# Nanobody mutations against the Crk-like SH2 domain

An arginine projecting from a helix marked the site examined here, alongside strands and loops of the SH2 domain of human Crk-like protein. Nothing was measured experimentally: all structures and binding effects were computational predictions.

Target sequence: WYMGPVSRQEAQTRLQGQRHGMFLVRDSSTCPGDYVLSVSENSRVSHYIINSLPNRRFKIGDQEFDHLPALLEFYKIHYLDTTTLIEPA

Starting nanobody (VHH) sequence: QVQLQESGGGLVQAGGSLRLSCAASERIDSFYRLGWYRQAPGKEREFVATITRGGGTKYADSVKGRFTISRDNAKNTVYLQMNSLKPEDTAVYYCAAAALVGRRYFEYWGQGTQVTVSS

Predicted starting complex, target first:
Amino acid sequence: WYMGPVSRQEAQTRLQGQRHGMFLVRDSSTCPGDYVLSVSENSRVSHYIINSLPNRRFKIGDQEFDHLPALLEFYKIHYLDTTTLIEPA
Amino acid sequence: QVQLQESGGGLVQAGGSLRLSCAASERIDSFYRLGWYRQAPGKEREFVATITRGGGTKYADSVKGRFTISRDNAKNTVYLQMNSLKPEDTAVYYCAAAALVGRRYFEYWGQGTQVTVSS
């Protein structure tokens, strides 16, 4: 699921038109050291910043996680916007 | 629709200084992060400097001590002061803004301004 330095435009291309809930994680271009969760949602691609925290922890908004896999598992059962995470790209 | 417009680029001799400006079409104090990036011919775009909403700054190692990012919220403008310029600093410089609407993350980029440093 981790695509490395894939751009927003490349993530858009890979996810556009794919099944609802298909996702990838990429490096943030504008926020060095952070990541972006890109998700196919209802005929569009949505992007969510994943902030890196001390001690290799991560967060989206106010929700914190011990590592990226825990973050992804959480959003398989909790909605981001209109979908959960279903399938890695 | 957020629009970013860079200015202040040009030709300058090594050791010289330039100040780049980035005017935003919306209030810059609402952006999660603002920054400057550059791309030399044949190279990947690289990070130069960022400033957060709270005023924290971060710089690439190659520009620390020479470049300073700042902002003027009243003018909706972000600046990059570039001192002690080297030929290696020659690149197109891009302004970028990151915004959050709820948890959704948006990026906006300017068109770029050319900086050429002659030896």
């Amino acid at each position: 699921w981790y695509m490395g330095p894939v751009s927003r435009q490349e993530a858009q291309t890979r996810l556009q038109g794919q099944r609802h809930g298909m996702f990838l994680v990429r490096d943030s271009s504008t926020c060095p050291g952070d990541y972006v969760l890109s998700v196919s949602e209802n005929s569009r691609v949505s992007h969510y910043i994943i902030n890196s925290l001390p001690n290799r922890r991560f967060k989206i908004g106010d929700q914190e996680f011990d590592h990226l896999p825990a973050l992804l598992e959480f959003y398989k059962i909790h909605y981001l916007d209109t979908t959960t995470l279903i399938e890695p790209a | 629709q957020v629009q970013l417009q860079e200015s202040g680029g040009g030709l300058v001799q090594a050791g010289g200084s330039l100040r780049l400006s980035c005017a935003a079409s919306e209030r810059i104090d609402s952006f999660y992060r603002l920054g400057w990036y550059r791309q030399a011919p044949g190279k990947e775009r690289e990070f130069v400097a960022t400033i957060t909403r709270g005023g924290g700054t971060k710089y690439a190692d190659s520009v620390k001590g020479r470049f300073t990012i700042s902002r003027d919220n009243a003018k909706n403008t972000v600046y990059l002061q570039m001192n002690s310029l080297k030929p290696e600093d020659t690149a197109v410089y891009y302004c970028a803004a990151a915004a959050l609407v709820g948890r959704r993350y948006f990026e906006y980029w300017g068109q770029g301004t050319q900086v050429t440093v002659s030896s």

Residues were numbered sequentially along each chain, without an antibody numbering scheme. A script chose the mutations, all in the nanobody, and applied each set to the parent sequence, meaning the best design so far. The starting nanobody could not be placed confidently on the target.

## Design 1: Phe106Glu, Glu107Tyr

Phe106Glu with Glu107Tyr ranked worse than the starting sequence, which remained the parent. The pair reversed the order of an aromatic and an acidic side chain in CDR3, the third binding loop. Neither version docked reliably, so contacts offered no explanation.

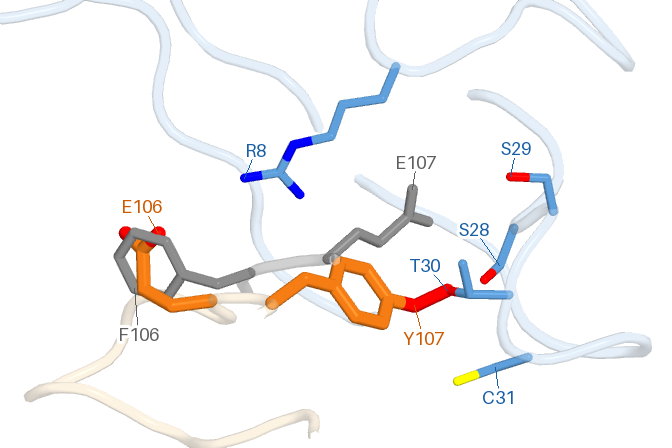
Glu107Tyr and Phe106Glu near target Arg8 and Ser28 to Cys31, with old side chains gray, new ones orange and target residues blue. Only one of the repeated predictions is pictured each time, with dashes for its possible hydrogen bonds; a bond that most other predictions lack is treated as absent in the text.

## Design 2: Arg103Leu, Tyr105Phe, Phe106Tyr

With Arg103Leu, Tyr105Phe and Phe106Tyr, the modelled interface improved, and this became the parent sequence. CDR3 now had a defined place on the target. Binder Phe105 lay against target Cys31, Val36, His47, Tyr48 and Ile49, while its backbone hydrogen-bonded to target Arg8 and the backbone of His47. Binder Leu103 rested on target Tyr48, and binder Tyr106 only grazed target Arg8.

A plain phenyl ring plausibly suited this largely nonpolar patch, although the three mutations were not tested separately.

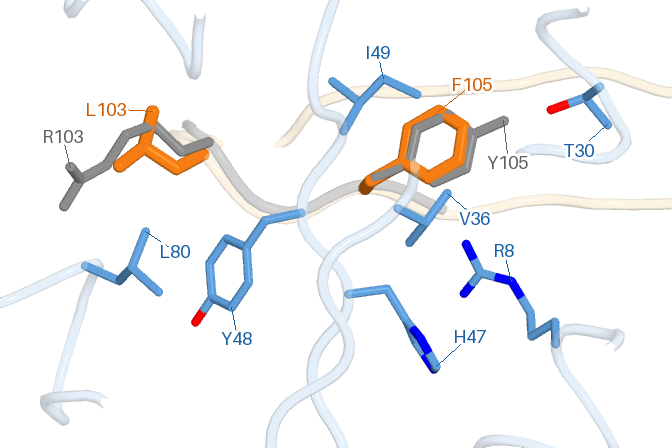
Tyr105Phe and Arg103Leu with target Arg8, Val36, His47, Tyr48 and Ile49.

## Design 3: Ala98Val, Arg104His, Phe105Leu, Glu107Ser

Ala98Val, Arg104His, Phe105Leu and Glu107Ser ranked far worse and were discarded. No reliable binding geometry remained. In the parent, binder Arg104 had formed salt bridges with target Glu41 and Asp81, and binder Glu107 had hydrogen-bonded to target Thr30. Replacing both along with the central ring may have removed too much support.

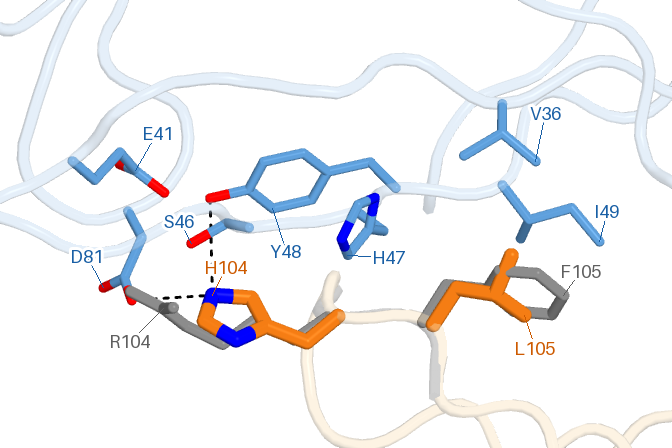
Phe105Leu and Arg104His with target Val36, Glu41, Tyr48 and Asp81.

## Design 4: Arg33Ser, Arg104Lys

Arg33Ser and Arg104Lys weakened the modelled interaction and were not kept. The nanobody's placement became uncertain. Its Arg33, in CDR1, had leaned on target Cys31, which a short serine might not reach, and lysine offered fewer hydrogen-bonding groups than arginine. Either change could have mattered.

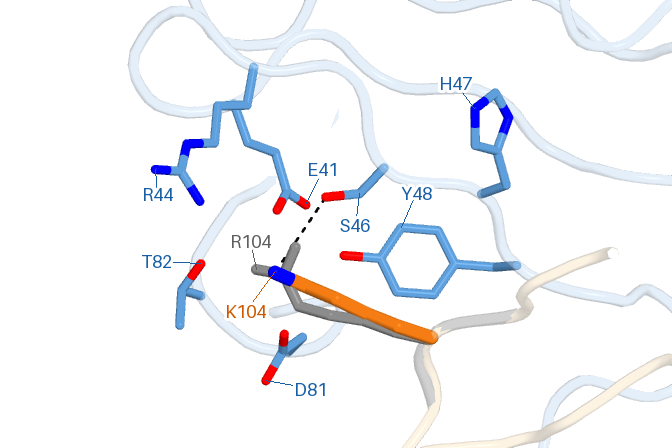
Arg104Lys with target Glu41, Arg44, Ser46 and Asp81.

## Design 5: Thr50Leu, Arg104His

Thr50Leu and Arg104His left the ranking about level, so the parent stayed. Neither new residue touched the target consistently, and binder Arg33 lost its contact with target Cys31. The contacts did not explain why these losses, including both salt bridges of binder Arg104, cost so little.

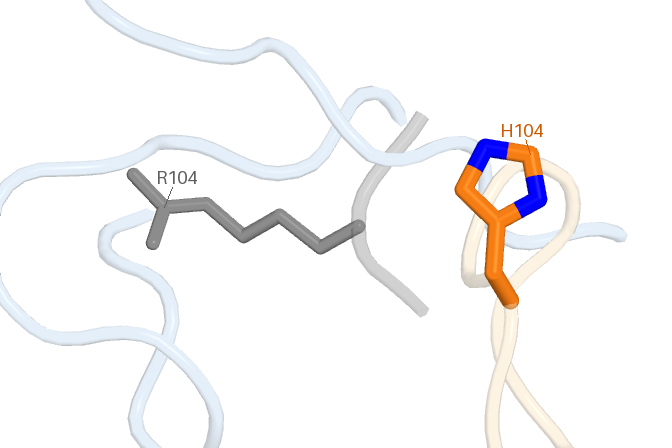
Arg104His, with the old binder overlaid on the new pose and no target residue close enough to draw.

## Design 6: Arg33Leu, Ala98Trp, Arg104Tyr, Glu107Tyr

Under Arg33Leu, Ala98Trp, Arg104Tyr and Glu107Tyr, the modelled interface deteriorated sharply, and the set was dropped. No dependable complex emerged. Three charged contact residues were gone, and tryptophan may have been too bulky where alanine had brushed target Thr30 and Cys31.

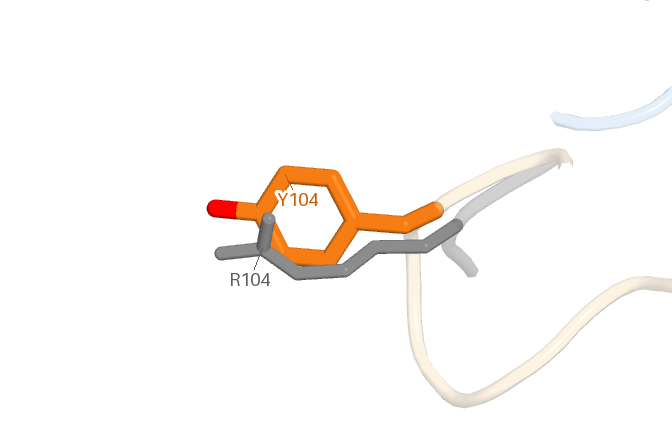
Arg104Tyr, with the old binder overlaid on the new pose and no target residue nearby.

## Design 7: Lys58Met, Leu100Phe, Phe105Gln, Glu107His

Lys58Met, Leu100Phe, Phe105Gln and Glu107His made the modelled interaction much weaker, leaving the parent in place. Docking was unreliable. Polar glutamine was probably a poor substitute for the ring beside target Val36 and Ile49, though three other contact positions changed too.

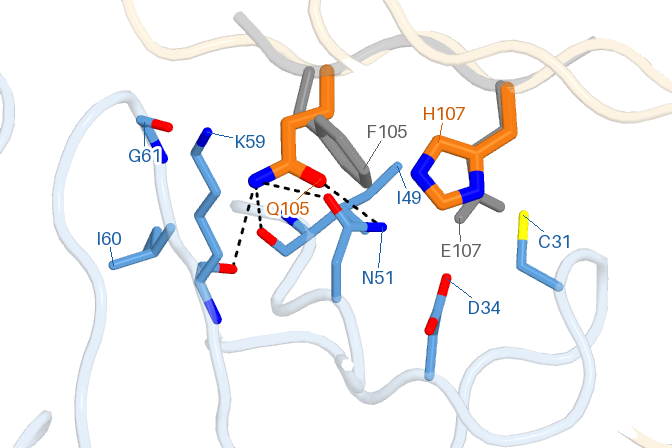
Phe105Gln and Glu107His near target Cys31, Asp34, Ile49 and Asn51, with the old binder overlaid on the new pose.

## Design 8: Leu34Val, Lys58Glu

Leu34Val with Lys58Glu ranked about the same and was not carried forward. Binder position 34 made no lasting contact in either form, while position 58, in CDR2, lost its light touch on target Pro32. The nanobody also sat differently, complicating any comparison of side chains.

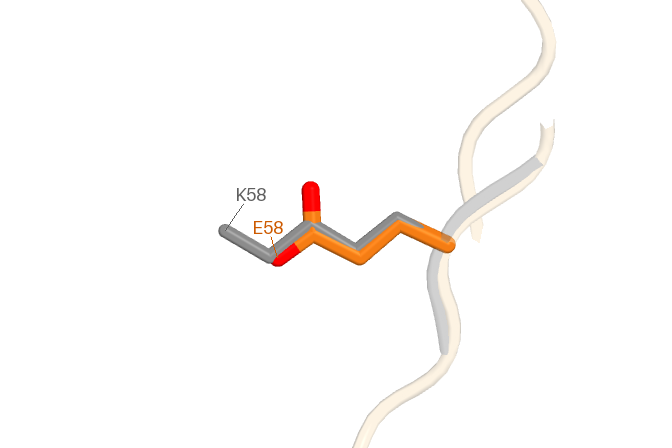
Lys58Glu, with the old binder superposed on the new pose and no target residue in range.

## Design 9: Phe31Leu, Ala98Pro

Phe31Leu and Ala98Pro ranked worse and were set aside. Proline sat more fully against target Thr30 and Cys31 than alanine had, while binder position 31 stayed out of steady contact. Binder Tyr32 switched its hydrogen bond from target Asn51 to Asp34. Hydrogen bonds from binder Tyr37 to the target Thr30 backbone and from binder Arg104 to target Ser46 disappeared, perhaps outweighing the added packing.

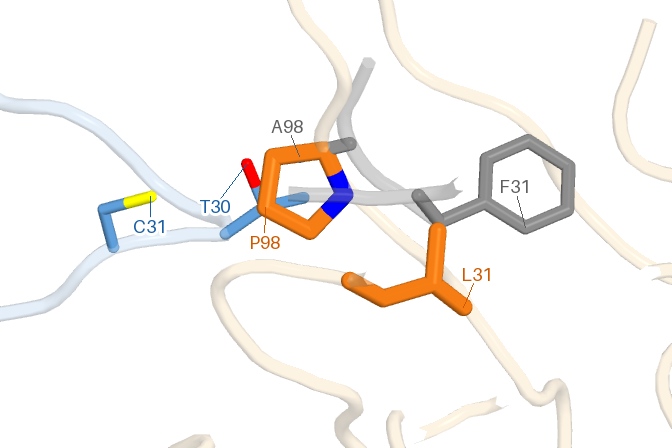
Ala98Pro and Phe31Leu with target Thr30 and Cys31.

## Design 10: Arg33Glu, Arg104Lys

After Arg33Glu and Arg104Lys, the modelled interaction got weaker, and the parent was retained. Lysine preserved the salt bridges to target Glu41 and Asp81 but lacked the hydrogen bond to Ser46. Binder Glu33 still met target Cys31 but brought negative charge near target Asp34. That repulsion may have offset new contacts elsewhere with target Ser29 and Pro32.

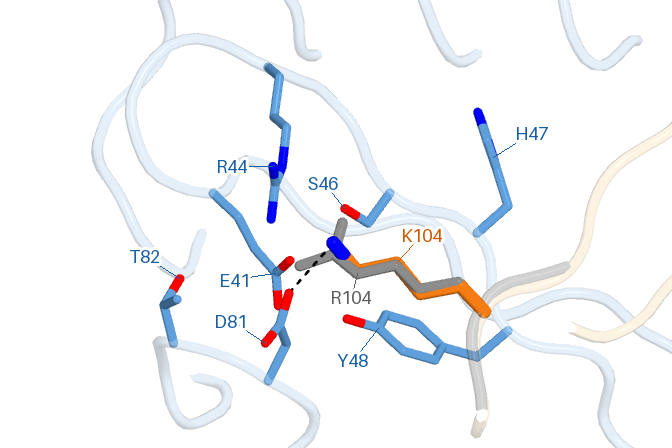
Arg104Lys with target Glu41, Ser46, Tyr48 and Asp81.

## Design 11: Arg104Tyr, Phe105Ala

Arg104Tyr plus Phe105Ala ranked far worse and was discarded. The nanobody found no convincing position. Alanine could presumably fill little of the space the phenyl ring had occupied, and tyrosine removed the neighboring positive charge at the same time.

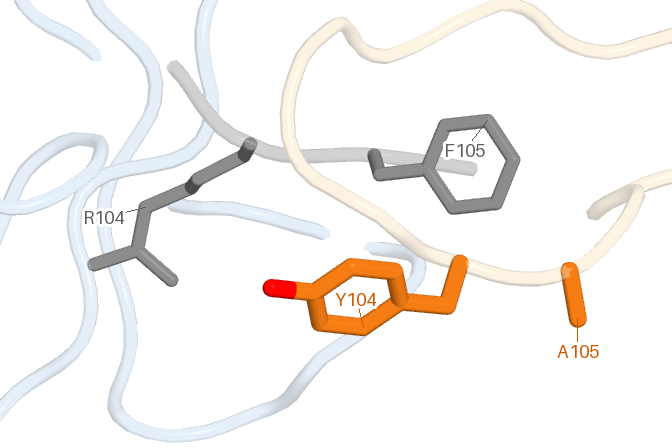
Phe105Ala and Arg104Tyr, with the old binder overlaid on the new pose and no target residue nearby.

## Design 12: Thr52Ser, Gly54Asp, Ala98Pro, Arg104His

Thr52Ser, Gly54Asp, Ala98Pro and Arg104His strengthened the modelled interaction, and all entered the parent sequence. Binder His104 lay against target Tyr48 and hydrogen-bonded to target Asp81. It gave up arginine's salt bridges but also avoided its like-charge approach to target Arg44.

Binder Pro98 settled against target Thr30 and Cys31, and binder Leu100 against target Ile49. The two CDR2 mutations made no persistent contacts, suggesting, without proving, that a closer CDR3 fit produced the gain.

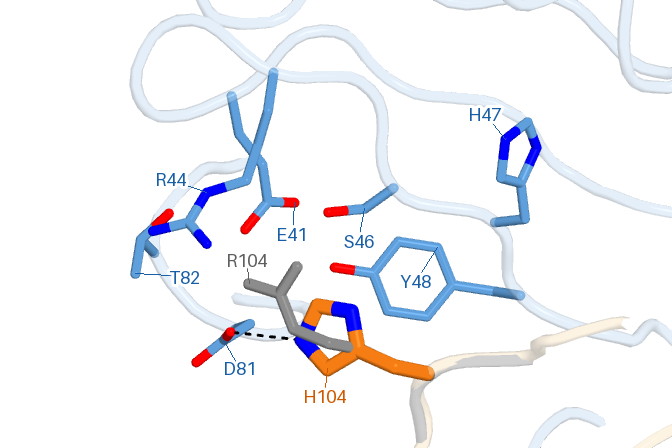
Arg104His with target Glu41, Arg44, Tyr48 and Asp81.

## Design 13: Arg33Gln, Asp54Gly, Gly56Ser, Pro98Ala

Arg33Gln, Asp54Gly, Gly56Ser and Pro98Ala made little difference to the ranking and were not adopted. Alanine loosened the packing on target Thr30 and Cys31, but binder Gln33 and Glu107 gained hydrogen bonds to the target Thr30 backbone, possibly compensating. Binder positions 54 and 56 had no steady partners.

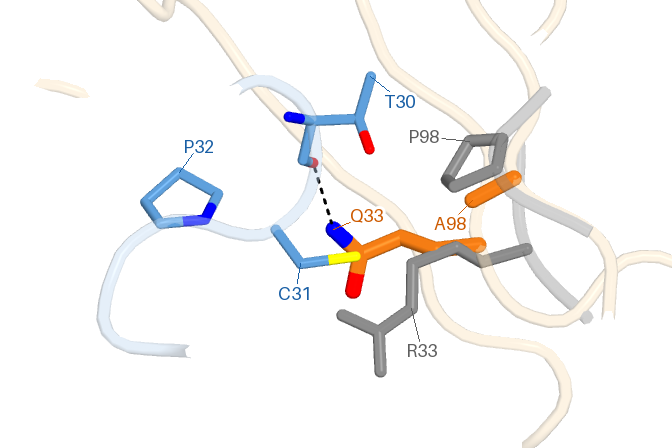
Arg33Gln and Pro98Ala with target Thr30, Cys31 and Pro32.

## Design 14: Ile28Val, Gly56Ser, Lys58Glu, Val101Ile

With Ile28Val, Gly56Ser, Lys58Glu and Val101Ile, the modelled interface deteriorated greatly, so the parent stood. The complex could no longer be modelled confidently. Of these binder residues, only Lys58 had made even a faint contact, with target Pro32, leaving the size of the loss unexplained.

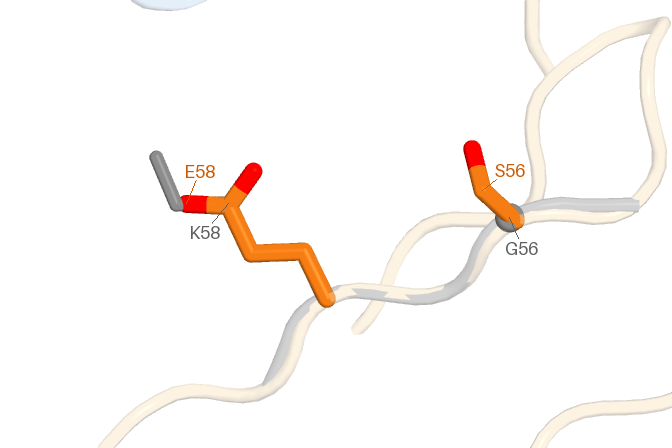
Lys58Glu and Gly56Ser, with the old binder superposed on the new pose and no target residue in range.

## Design 15: Leu34Met, Thr50Leu

Leu34Met and Thr50Leu ranked far better, giving a new parent sequence. Binder Leu50 skimmed target Thr30 and Cys31, where threonine had skimmed only Thr30, and binder Met34 made no consistent target contact. So small a contact change did not account for the gain. Better packing within the nanobody was one untested possibility.

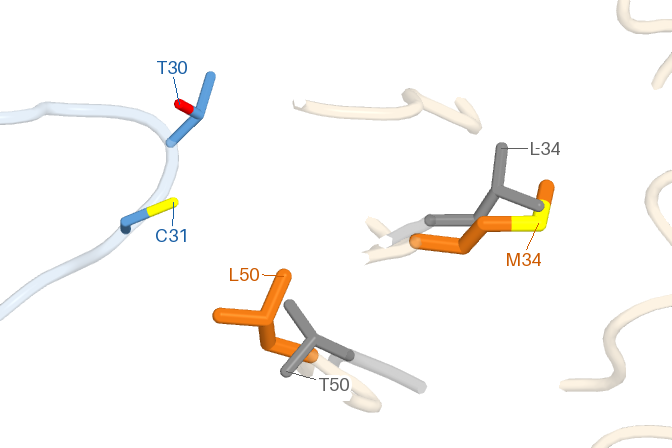
Thr50Leu and Leu34Met with target Thr30 and Cys31.

## Design 16: Arg33Lys, His104Asn, Phe105Tyr

Arg33Lys, His104Asn and Phe105Tyr greatly weakened the modelled interaction and were rejected. Lysine matched the contacts arginine made in this parent, touching target Cys31 and forming a salt bridge with Asp34. Asparagine hydrogen-bonded to target Ser46 and Asp81 but lost histidine's packing against Tyr48. Tyrosine gained hydrogen bonds to target Ser28 and Thr30 while losing contact with Cys31.

Binder Tyr32, Pro98 and Leu100 also lost contacts with target Asn51, Cys31 and Ile49, respectively. The new hydrogen bonds apparently could not repay a looser overall fit.

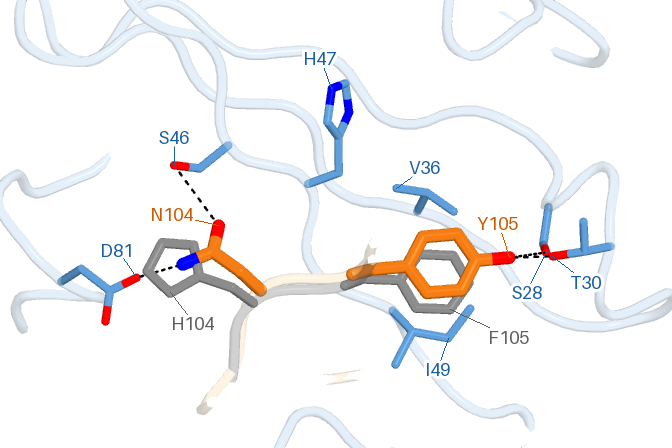
Phe105Tyr and His104Asn with target Ser28, Thr30, Ser46 and Asp81.

## Design 17: Arg33Tyr, Phe105Thr, Tyr106Glu, Glu107Gln

Arg33Tyr, Phe105Thr, Tyr106Glu and Glu107Gln ranked far worse and were dropped. No well-defined placement survived. Besides removing the central ring, the set eliminated the parent's salt bridges from binder Arg33 to target Asp34 and from binder Glu107 to target Arg8. Any of these losses could have contributed.

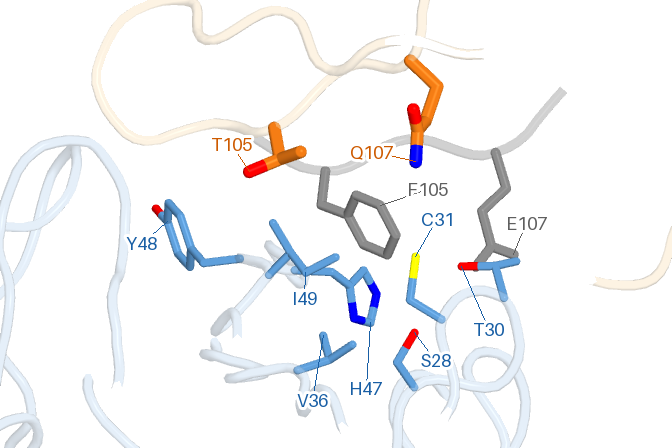
Phe105Thr and Glu107Gln with target Thr30, Cys31, Val36 and His47.

## Design 18: Lys58Phe, His104Tyr

Following Lys58Phe and His104Tyr, the modelled interaction became much weaker, and neither was kept. The binding orientation was unresolved. Phenylalanine could not replace lysine's hydrogen bond to the target Pro32 backbone, and tyrosine may have fitted poorly beside target Tyr48 and Asp81.

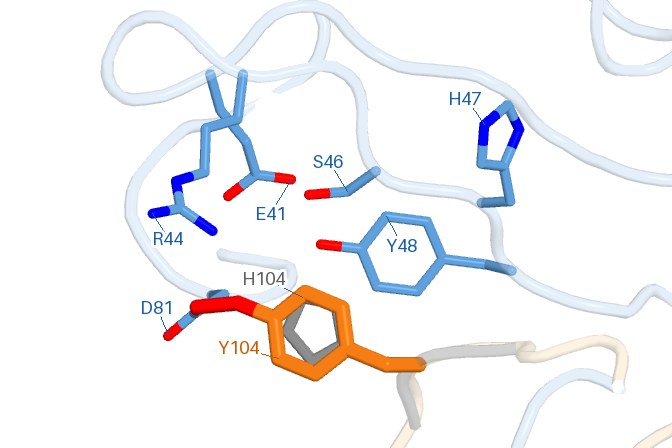
His104Tyr with target Glu41, Arg44, Tyr48 and Asp81.

## Design 19: Phe31Leu, Val101Ile

Phe31Leu and Val101Ile improved the modelled interface and were both retained. Neither position, in CDR1 and CDR3 respectively, held a steady target contact before or after. An indirect effect on loop shape was conceivable, but the contacts gave no explanation.

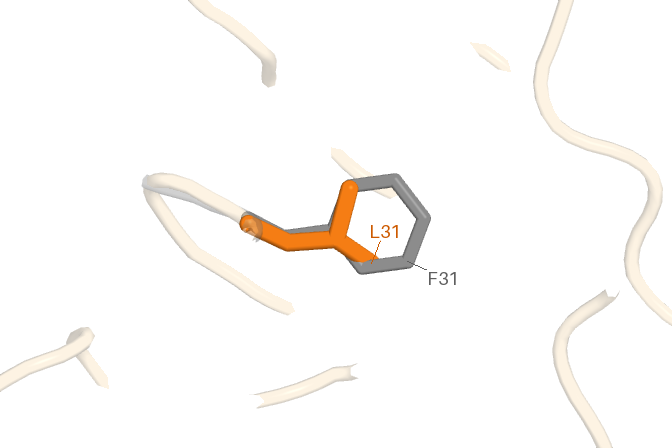
Phe31Leu, with no target residue close enough to draw.

## The resulting nanobody

Design 19 was the best overall, ranking far better than the start and having a confidently predicted interface. It combined the mutations of designs 2, 12, 15 and 19.

Final sequence: QVQLQESGGGLVQAGGSLRLSCAASERIDSLYRMGWYRQAPGKEREFVALISRDGGTKYADSVKGRFTISRDNAKNTVYLQMNSLKPEDTAVYYCAAPALIGLHFYEYWGQGTQVTVSS

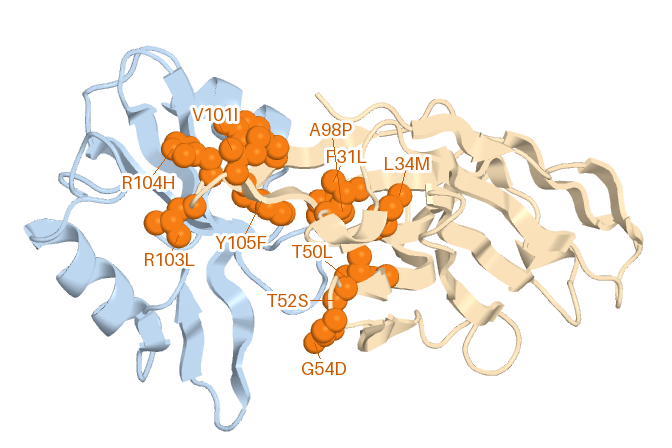
The whole final complex, with the target pale blue, the binder pale orange and side chains that differ from the start as orange spheres.

## What the predictions favored

The predictions favored an interface centered on CDR3. Binder Phe105 supplied a nonpolar ring against target Cys31, Val36 and His47 to Ile49, with backbone hydrogen bonds to target Arg8 and His47. Leucines at binder positions 100 and 103 covered target Ile49 and Tyr48. Binder His104 offered a compact polar ring that met both target Tyr48 and Asp81.

Around the target loop from Thr30 to Asp34, the favored binder combined packing from Pro98 and framework Phe47 and Trp109 with hydrogen bonds from Tyr37, Lys58 and Glu107. Binder Arg33 complemented target Asp34, although glutamine was tolerated in one combination, and binder Tyr32 hydrogen-bonded to target Asn51. Positions with little contact also appeared to matter, notably binder Met34 and Leu50 as a pair.

Because mutations always came in groups, the choices to avoid remained inferences. The predictions disfavored designs that replaced binder Phe105, even with tyrosine, or gave up Glu107, as well as those with tyrosine at binder position 104 or an acidic residue at binder position 33, beside target Asp34.